The target is the gamma subunit of glutaconyl-CoA decarboxylase, from the FCB group.

Target sequence: MSIDRLFIDSTEYETEVPRNSIRPYTGLPDGRDVKAFIPGTVVEIRIREGDRVASGQVLLLLDAMKMYNEVCSSVDGRVSQLLVSVGDRVEKNQILVRIDT

Starting nanobody, numbered sequentially along the chain: QVQLQESGGGLVQAGGSLRLSCAASGHSLSNYRVGWFRQAPGKEREFVGAIIFKVGRTSYADSVKDRFTISRDNAKNTVYLEMNNLKPEDTAVYYCAASDYLYLGATSPSDWDYWGQGTQVTVSS

In silico complex, binder last:
Amino acid sequence: MSIDRLFIDSTEYETEVPRNSIRPYTGLPDGRDVKAFIPGTVVEIRIREGDRVASGQVLLLLDAMKMYNEVCSSVDGRVSQLLVSVGDRVEKNQILVRIDT
Amino acid sequence: QVQLQESGGGLVQAGGSLRLSCAASGHSLSNYRVGWFRQAPGKEREFVGAIIFKVGRTSYADSVKDRFTISRDNAKNTVYLEMNNLKPEDTAVYYCAASDYLYLGATSPSDWDYWGQGTQVTVSS
């Protein structure tokens, strides 16, 4: 087992958090990763990289279970990456879009 | 760069049918949507309908629903507009257009990157 660890020195550095090997992540769910909630085929994409989006905005459609399913943003932000194309088969939990907040 | 060429225009009597073709060269249409627009004299260019080429998903303007059908042929890199029950108000120059913006709701001419030269359709009484 290989472990990358930062040795956080003692008391003298309480005001800094530079030695933590900690991800710069709050531990909250990352709504910036827009994932497929079911497997399906991408049939329409309503955004482009660089577009501003609002929470609740439909970003793309999946054809799944014989119906069109809306994939929405859960955050306000800007589309930083579009990771799929129309016609792609996607799996549950696959990241489809990344949003910068 | 996608190059588009319309064909199939002409004179037809009201109630008749006509099929337009939009042949593409330079690139495959597989990553594009293809749309049809029309422009009557003295009017602005009007959206008619569109297809997302790879998956065949279509959308149409209300004025042509149930009369016009858009289809494609992957092997020929071509999109078709089948027009039935034609009316004199369908008289216009018909243009095909293409965009890699794969949203069928983007129906403004400014949402489209590549345009054909147009083909005249005239519907007589």
């Amino acid at each position: 087992m290989s472990i990358d660890r930062l040795f956080i020195d003692s008391t003298e550095y309480e005001t800094e958090v530079p030695r933590n090997s900690i991800r710069p992540y709050t531990g909250l769910p990352d709504g910036r990763d827009v994932k497929a909630f079911i497997p399906g085929t991408v049939v329409e994409i309503r955004i482009r990289e660089g577009d501003r989006v609002a929470s609740g905005q439909v970003l793309l459609l999946l054809d799944a279970m014989k119906m069109y399913n809306e994939v929405c943003s859960s955050v306000d932000g800007r589309v930083s990456q579009l990771l799929v194309s129309v016609g792609d088969r996607v799996e549950k939990n696959q990241i489809l879009v990344r949003i910068d907040t | 760069q996608v190059q588009l060429q319309e064909s199939g225009g002409g004179l037809v009597q009201a109630g008749g049918s006509l099929r337009l073709s939009c042949a593409a060269s330079g690139h495959s249409l597989s990553n594009y949507r293809v749309g049809w627009f029309r422009q009557a004299p003295g009017k602005e260019r009007e959206f008619v309908g569109a297809i997302i080429f790879k998956v065949g998903r279509t959308s149409y303007a209300d004025s042509v629903k149930d009369r016009f059908t858009i289809s494609r042929d992957n092997a020929k890199n071509t999109v078709y507009l089948e027009m039935n029950n034609l009316k004199p108000e369908d008289t216009a120059v018909y243009y095909c257009a293409a965009s890699d913006y794969l949203y069928l709701g983007a129906t403004s001419p400014s949402d489209w990157d590549y345009w054909g030269q147009g083909t005249q359709v005239t519907v007589s009484s």

All structures and outcomes described here are computed predictions, and none has been measured in an experiment.

## Design 1: L104G

The substitution L104G, in the binder's CDR3, is predicted to be severely damaging. In the starting nanobody, L104 makes a backbone hydrogen bond to target E44, but with glycine there is no reliable model of the complex. Glycine keeps the atoms needed for that bond, so the leucine side chain may serve to hold the backbone in place. The starting nanobody remains the current lead.

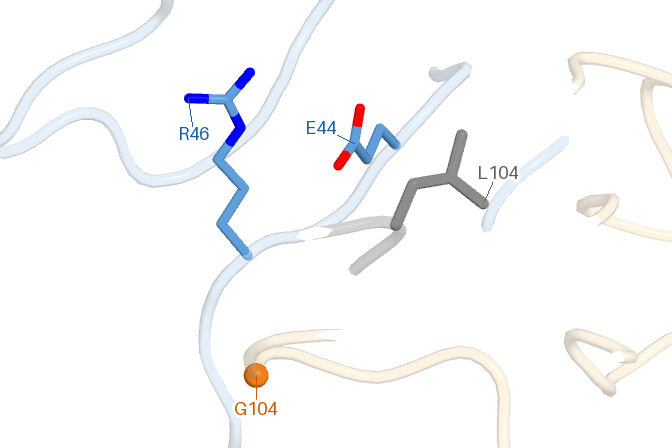
L104G overlaid on the earlier pose, with the old side chain in gray, the new residue in orange and target E44 and R46 in blue. In every panel, a dashed line is a polar contact in that particular model; the text counts only contacts that most of the models share.

## Design 2: I52E

In CDR2, I52E is also predicted to be very damaging. Binder I52 rests against E44, on a strand of the target, whereas the glutamate variant has no convincing placement. One plausible cause is the loss of a closely fitting nonpolar side chain, perhaps aggravated by setting one negative charge beside another.

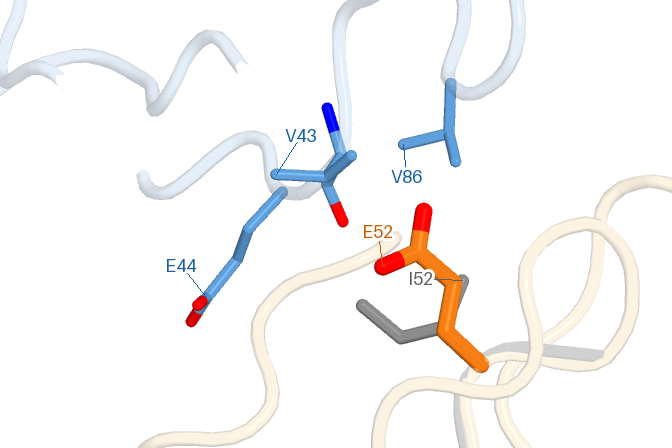
I52E superimposed on the earlier pose, near target V43, E44 and V86.

## Design 3: Y101S

Heavy damage is predicted for Y101S in CDR3. The binder's tyrosine hydrogen-bonds to the backbone of target R46 and lies against target R48. With serine, the binding mode becomes uncertain. Serine retains a hydroxyl but has neither the reach nor the broad ring of tyrosine, which suggests that a hydroxyl alone is insufficient.

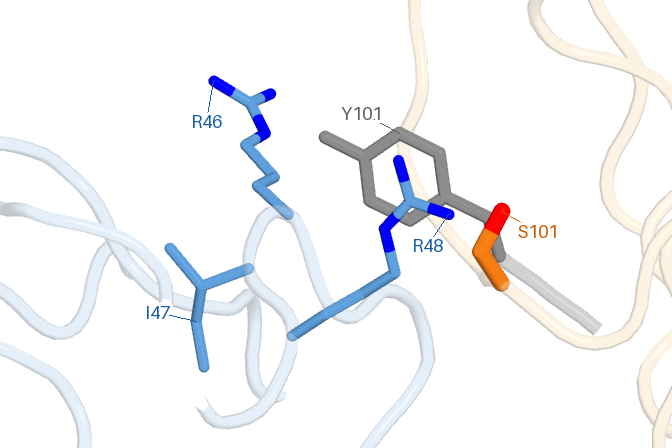
Y101S laid onto the earlier pose, beside target R46, I47 and R48.

## Design 4: V55I

The conservative CDR2 substitution V55I is predicted to be strongly damaging. Binder V55 makes nonpolar contact with target V43 and V86, and the isoleucine variant cannot be placed with confidence. Since isoleucine adds just one methylene group, the likely difficulty is a shortage of room.

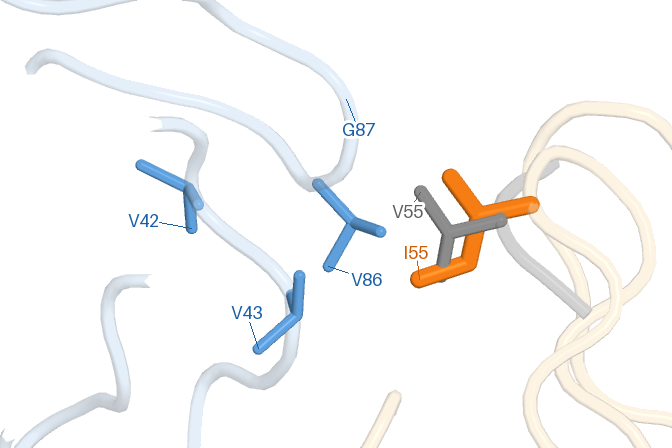
V55I among target V42, V43, V86 and G87.

## Design 5: R57Y

R57Y, also in CDR2, is predicted to be advantageous. The binder's arginine touches target V43 and Y68 and forms a salt bridge with E44, but it also sits near the positive charge of target R46. Tyrosine gives up the salt bridge and lies against target E44, L61 and Y68.

A neutral ring probably suits this patch because it covers nonpolar surface without being repelled by R46. The value of a salt bridge depends on the other charges around it. This design becomes the current lead, and Y57 is carried forward.

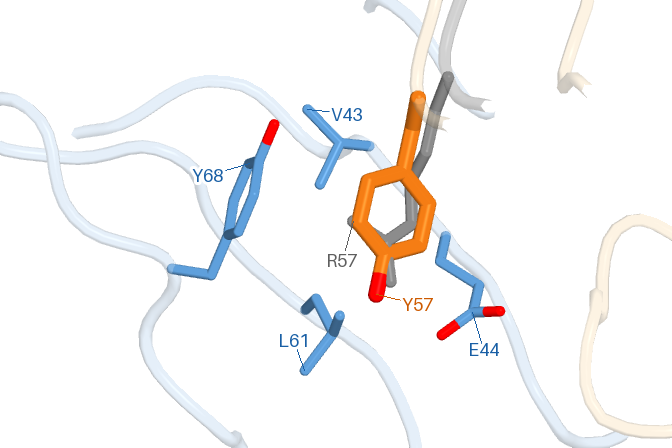
R57Y with target V43, E44, L61 and Y68.

## Design 6: L104K

Against the new lead, L104K is predicted to be highly damaging. Binder L104 still offers its backbone hydrogen bond to target E44, while the lysine variant yields no dependable complex. A positive charge might seem a good partner for glutamate, but a contact made through the backbone is no assurance that the side chain can reach the same residue.

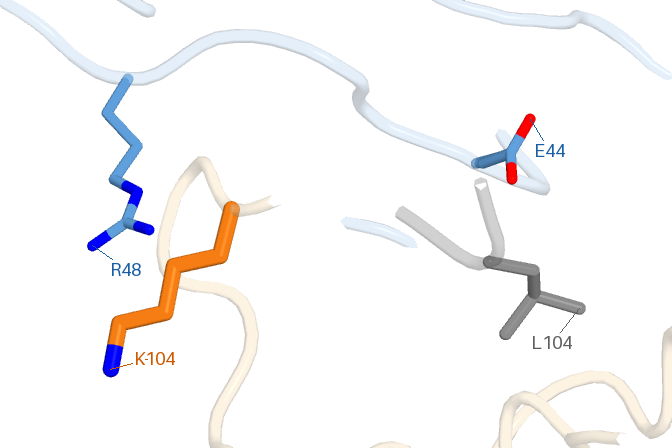
L104K overlaid on the earlier pose, with target E44 and R48.

## Design 7: I52M

The prediction for I52M is one of severe damage. The contact of binder I52 with target E44 gives way to an unresolved arrangement. Methionine is nonpolar, so an unwelcome charge cannot account for every loss at this position. Its flexible, unbranched chain may fail to reproduce the compact shape of isoleucine.

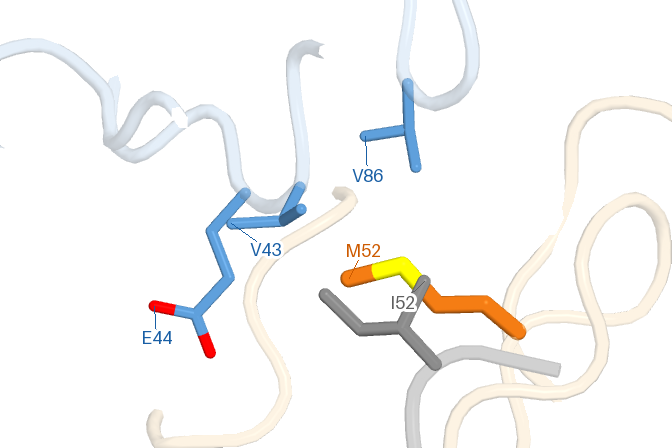
I52M beside target V43, E44 and V86.

## Design 8: L102G

Removing a CDR3 side chain with L102G is predicted to be very damaging. In the current lead, the backbone of binder L102 hydrogen-bonds to the backbone of target I45, and the residue leans on target V86. The glycine variant finds no clear position on the target. Lost nonpolar contact and a looser loop could both contribute.

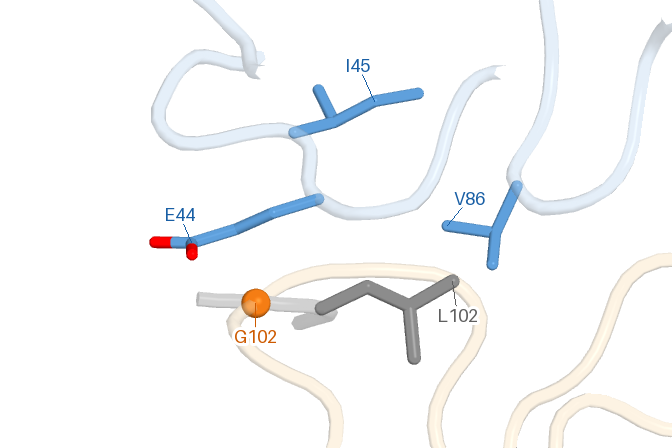
L102G with target E44, I45 and V86.

## Design 9: I52V

I52V trims a single carbon from the binder and is predicted to be strongly damaging. Where isoleucine meets target E44, valine leaves no trustworthy interface to inspect. Both residues branch at the beta carbon, so that feature is apparently not enough, and the full length of isoleucine may matter too.

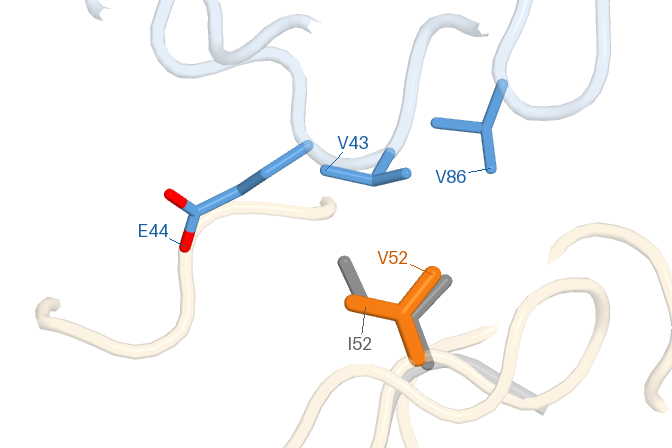
I52V near target V43, E44 and V86.

## Design 10: Y103L

In CDR3, Y103L is predicted to do major damage. Binder Y103 lies against target R46, and with leucine the nanobody is no longer reliably positioned. Aromatic rings often pair well with the flat, positively charged end of arginine. Leucine cannot offer that kind of surface, although this substitution does not separate the loss of the ring from that of the hydroxyl.

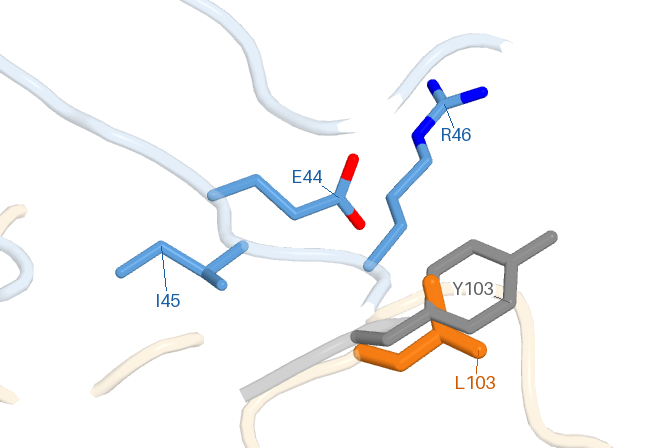
Y103L superimposed on the earlier pose, with target E44, I45 and R46.

## Design 11: R33K

An advantage is predicted for R33K, in the binder's CDR1. Neither the arginine nor the lysine keeps up a consistent contact with the target, so the contacts do not explain the gain. The design becomes the current lead, carrying both K33 and Y57.

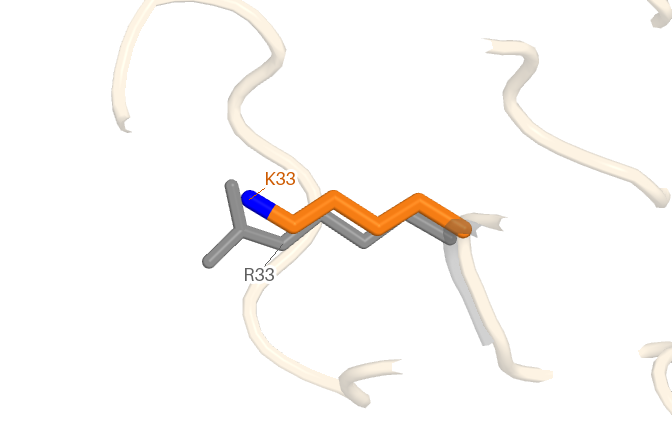
R33K, with no target residue close enough to be drawn.

## Design 12: Y57R

The reversion Y57R is predicted to be damaging. The binder trades tyrosine's contacts with target E44, L61 and Y68 for arginine's with V43, E44 and Y68. The salt bridge to E44 returns, as does the closeness to positively charged target R46.

Elsewhere, binder K54 gains contact with target G87, binder L104 settles against target E44, and binder Y103 forms a hydrogen bond with target I45, backbone to backbone. These additions evidently do not compensate, which supports the earlier preference for a neutral ring. The current lead keeps Y57.

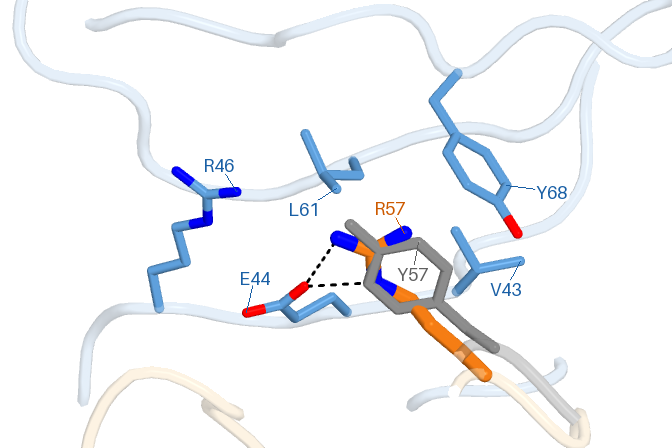
Y57R with target V43, E44, R46, L61 and Y68.

## Design 13: I52L

I52L exchanges one isomer for another and is predicted to be severely damaging. Binder I52 sits against target E44, but the leucine variant has no well-defined binding mode. Size and hydrophobicity hardly change, so the position of the branch is the likely cause, whether it acts at the interface or within the nanobody.

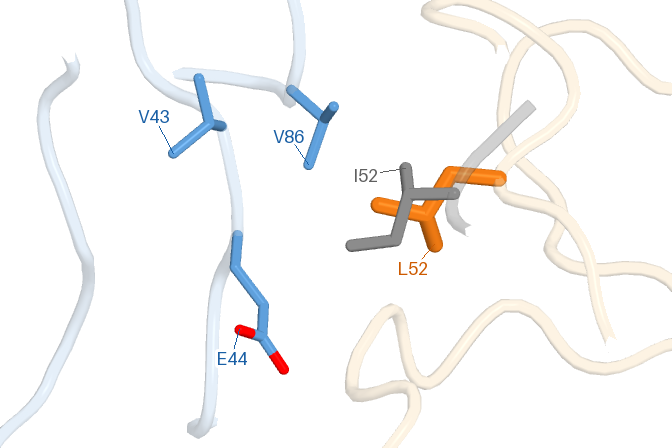
I52L alongside target V43, E44 and V86.

## Design 14: Y101E

Introducing an acid with Y101E is predicted to be highly damaging. The binder's glutamate forms a salt bridge with target R48, replacing the tyrosine's packing there and its hydrogen bond to the backbone of target R46. Binder K54 gains contact with target G87, but the backbone hydrogen bond between binder L102 and target I45 disappears.

Complementary charge seems a poor exchange for the ring. Taken with the serine result, this suggests that a broad side chain at binder position 101 helps to seat CDR3 along the target strand.

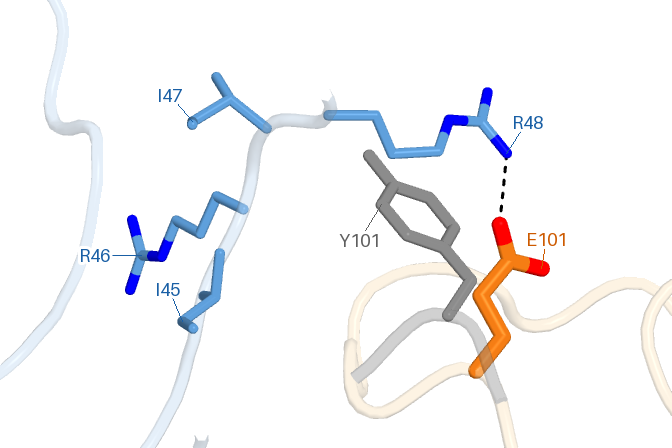
Y101E beside target I45, R46, I47 and R48.

## Design 15: L104F

Severe damage is again predicted with L104F. The current lead has a backbone hydrogen bond from binder L104 to target E44, whereas the variant gives no credible complex. Phenylalanine preserves nonpolar character but is larger and flatter, so the position appears to depend on the shape of leucine as well as its chemistry.

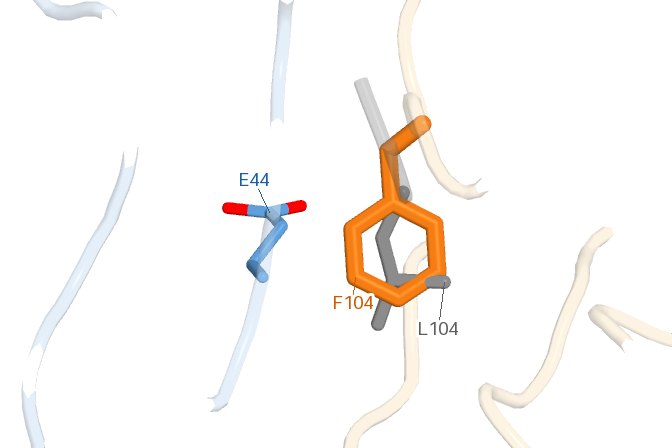
L104F next to target E44.

## Design 16: Y101F

Y101F, which removes only a hydroxyl, is predicted to be advantageous. The hydrogen bond to the backbone of target R46 is lost, and the binder's ring now lies across target R46 and I47 as well as R48.

The serine, glutamate and phenylalanine variants together point to the ring as the valuable part of tyrosine. A hydroxyl must shed water to bond at an interface, and here the bond may not repay that cost. F101 joins K33 and Y57 in the current lead.

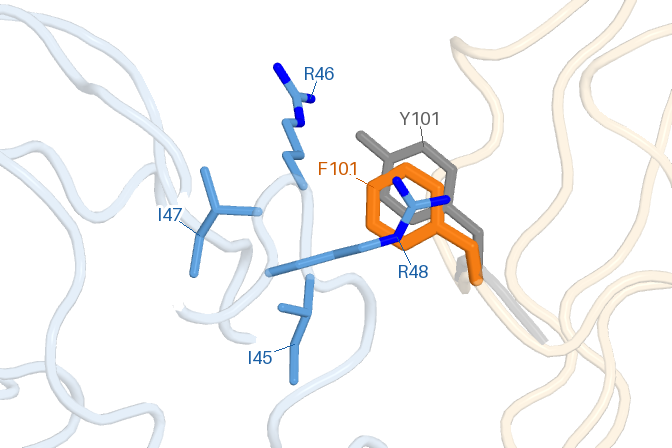
Y101F beside target I45, R46, I47 and R48.

## Design 17: L102V

The shortening substitution L102V is predicted to be damaging. Valine still touches target V86, which binder K54 now also contacts, but the backbone hydrogen bond to target I45 is gone. A shorter side chain, branched closer to the main chain, may be unable to reach V86 while keeping the backbones aligned. Its remaining nonpolar contact could explain why the setback is milder than the one seen with glycine.

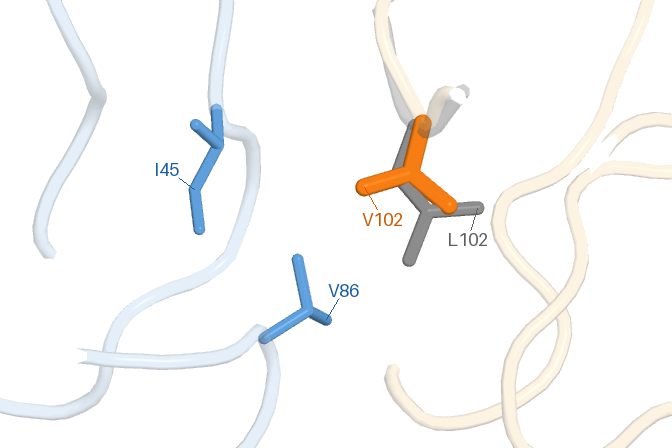
L102V with target I45 and V86.

## Design 18: I52L

Repeated in the lead that carries F101, I52L is once more predicted to be very damaging. Isoleucine's contact with target E44 is again replaced by an uncertain placement of the whole binder. The gain in CDR3 does not appear to relax the demands on this CDR2 position.

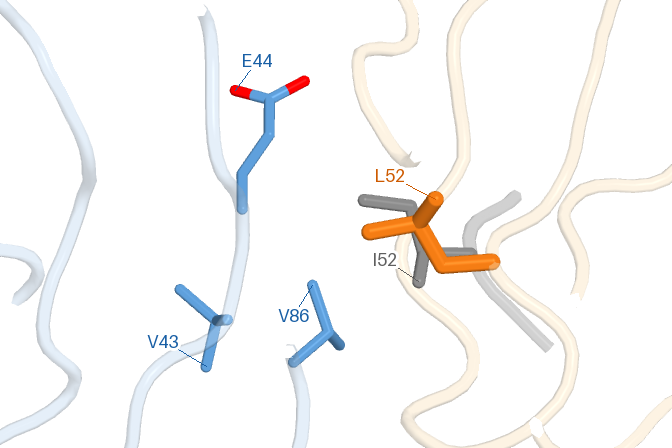
I52L with target V43, E44 and V86.

## Design 19: L104D

L104D is predicted to be strongly damaging. No reliable complex emerges in which to look for the backbone hydrogen bond that binder L104 makes to target E44. Repulsion between the acids may contribute, but glycine, lysine and phenylalanine also fare badly, so the simplest shared explanation is the loss of leucine's particular fit.

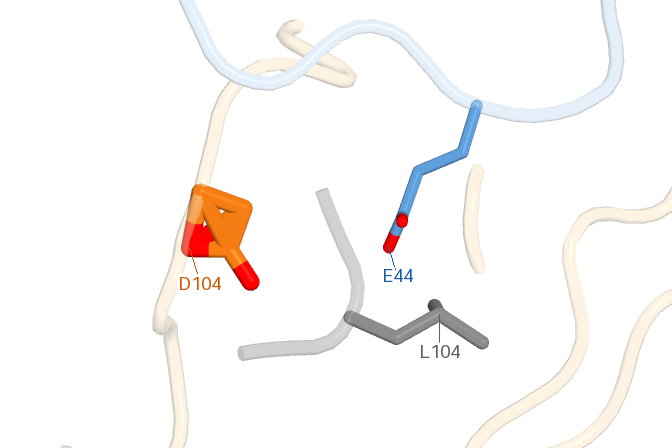
L104D laid onto the earlier pose, next to target E44.

## The final design and the target's preferences

The best design overall is design 16, which combines R33K, R57Y and Y101F and is predicted to hold a large advantage over the starting nanobody. Its interface is modelled with confidence.

Final sequence: QVQLQESGGGLVQAGGSLRLSCAASGHSLSNYKVGWFRQAPGKEREFVGAIIFKVGYTSYADSVKDRFTISRDNAKNTVYLEMNNLKPEDTAVYYCAASDFLYLGATSPSDWDYWGQGTQVTVSS

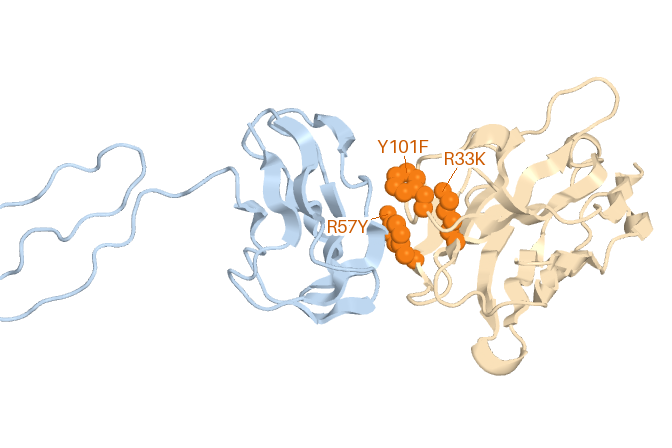
The final complex, with the target in pale blue, the binder in pale orange and the side chains that differ from the start as orange spheres.

The predictions favor a binder that brings CDR2 and CDR3 against the target segment from V43 to R48, with further contact at L61, Y68 and V86. In CDR3, leucine is preferred at binder positions 102 and 104, whose backbones hydrogen-bond to target I45 and E44 respectively. In CDR2, compact branched residues are preferred: I52 against target E44, and V55 against target V43 and V86. Every replacement tried at these positions is predicted to be damaging, even the close nonpolar relatives.

Aromatic rings are favored over the rest of the interface: binder Y57 on target E44, L61 and Y68, binder F101 along the target loop from R46 to R48, and binder Y103 on target E44 and R46. Lysine is preferred to arginine at binder position 33, for reasons the contacts leave open.

The predictions argue against shrinking the contacting CDR3 side chains, reshaping the aliphatic residues, or trading a ring for a charge. Although the site is rich in charged residues, the modelled salt bridges from binder positions 57 and 101 both serve less well than neutral aromatic packing.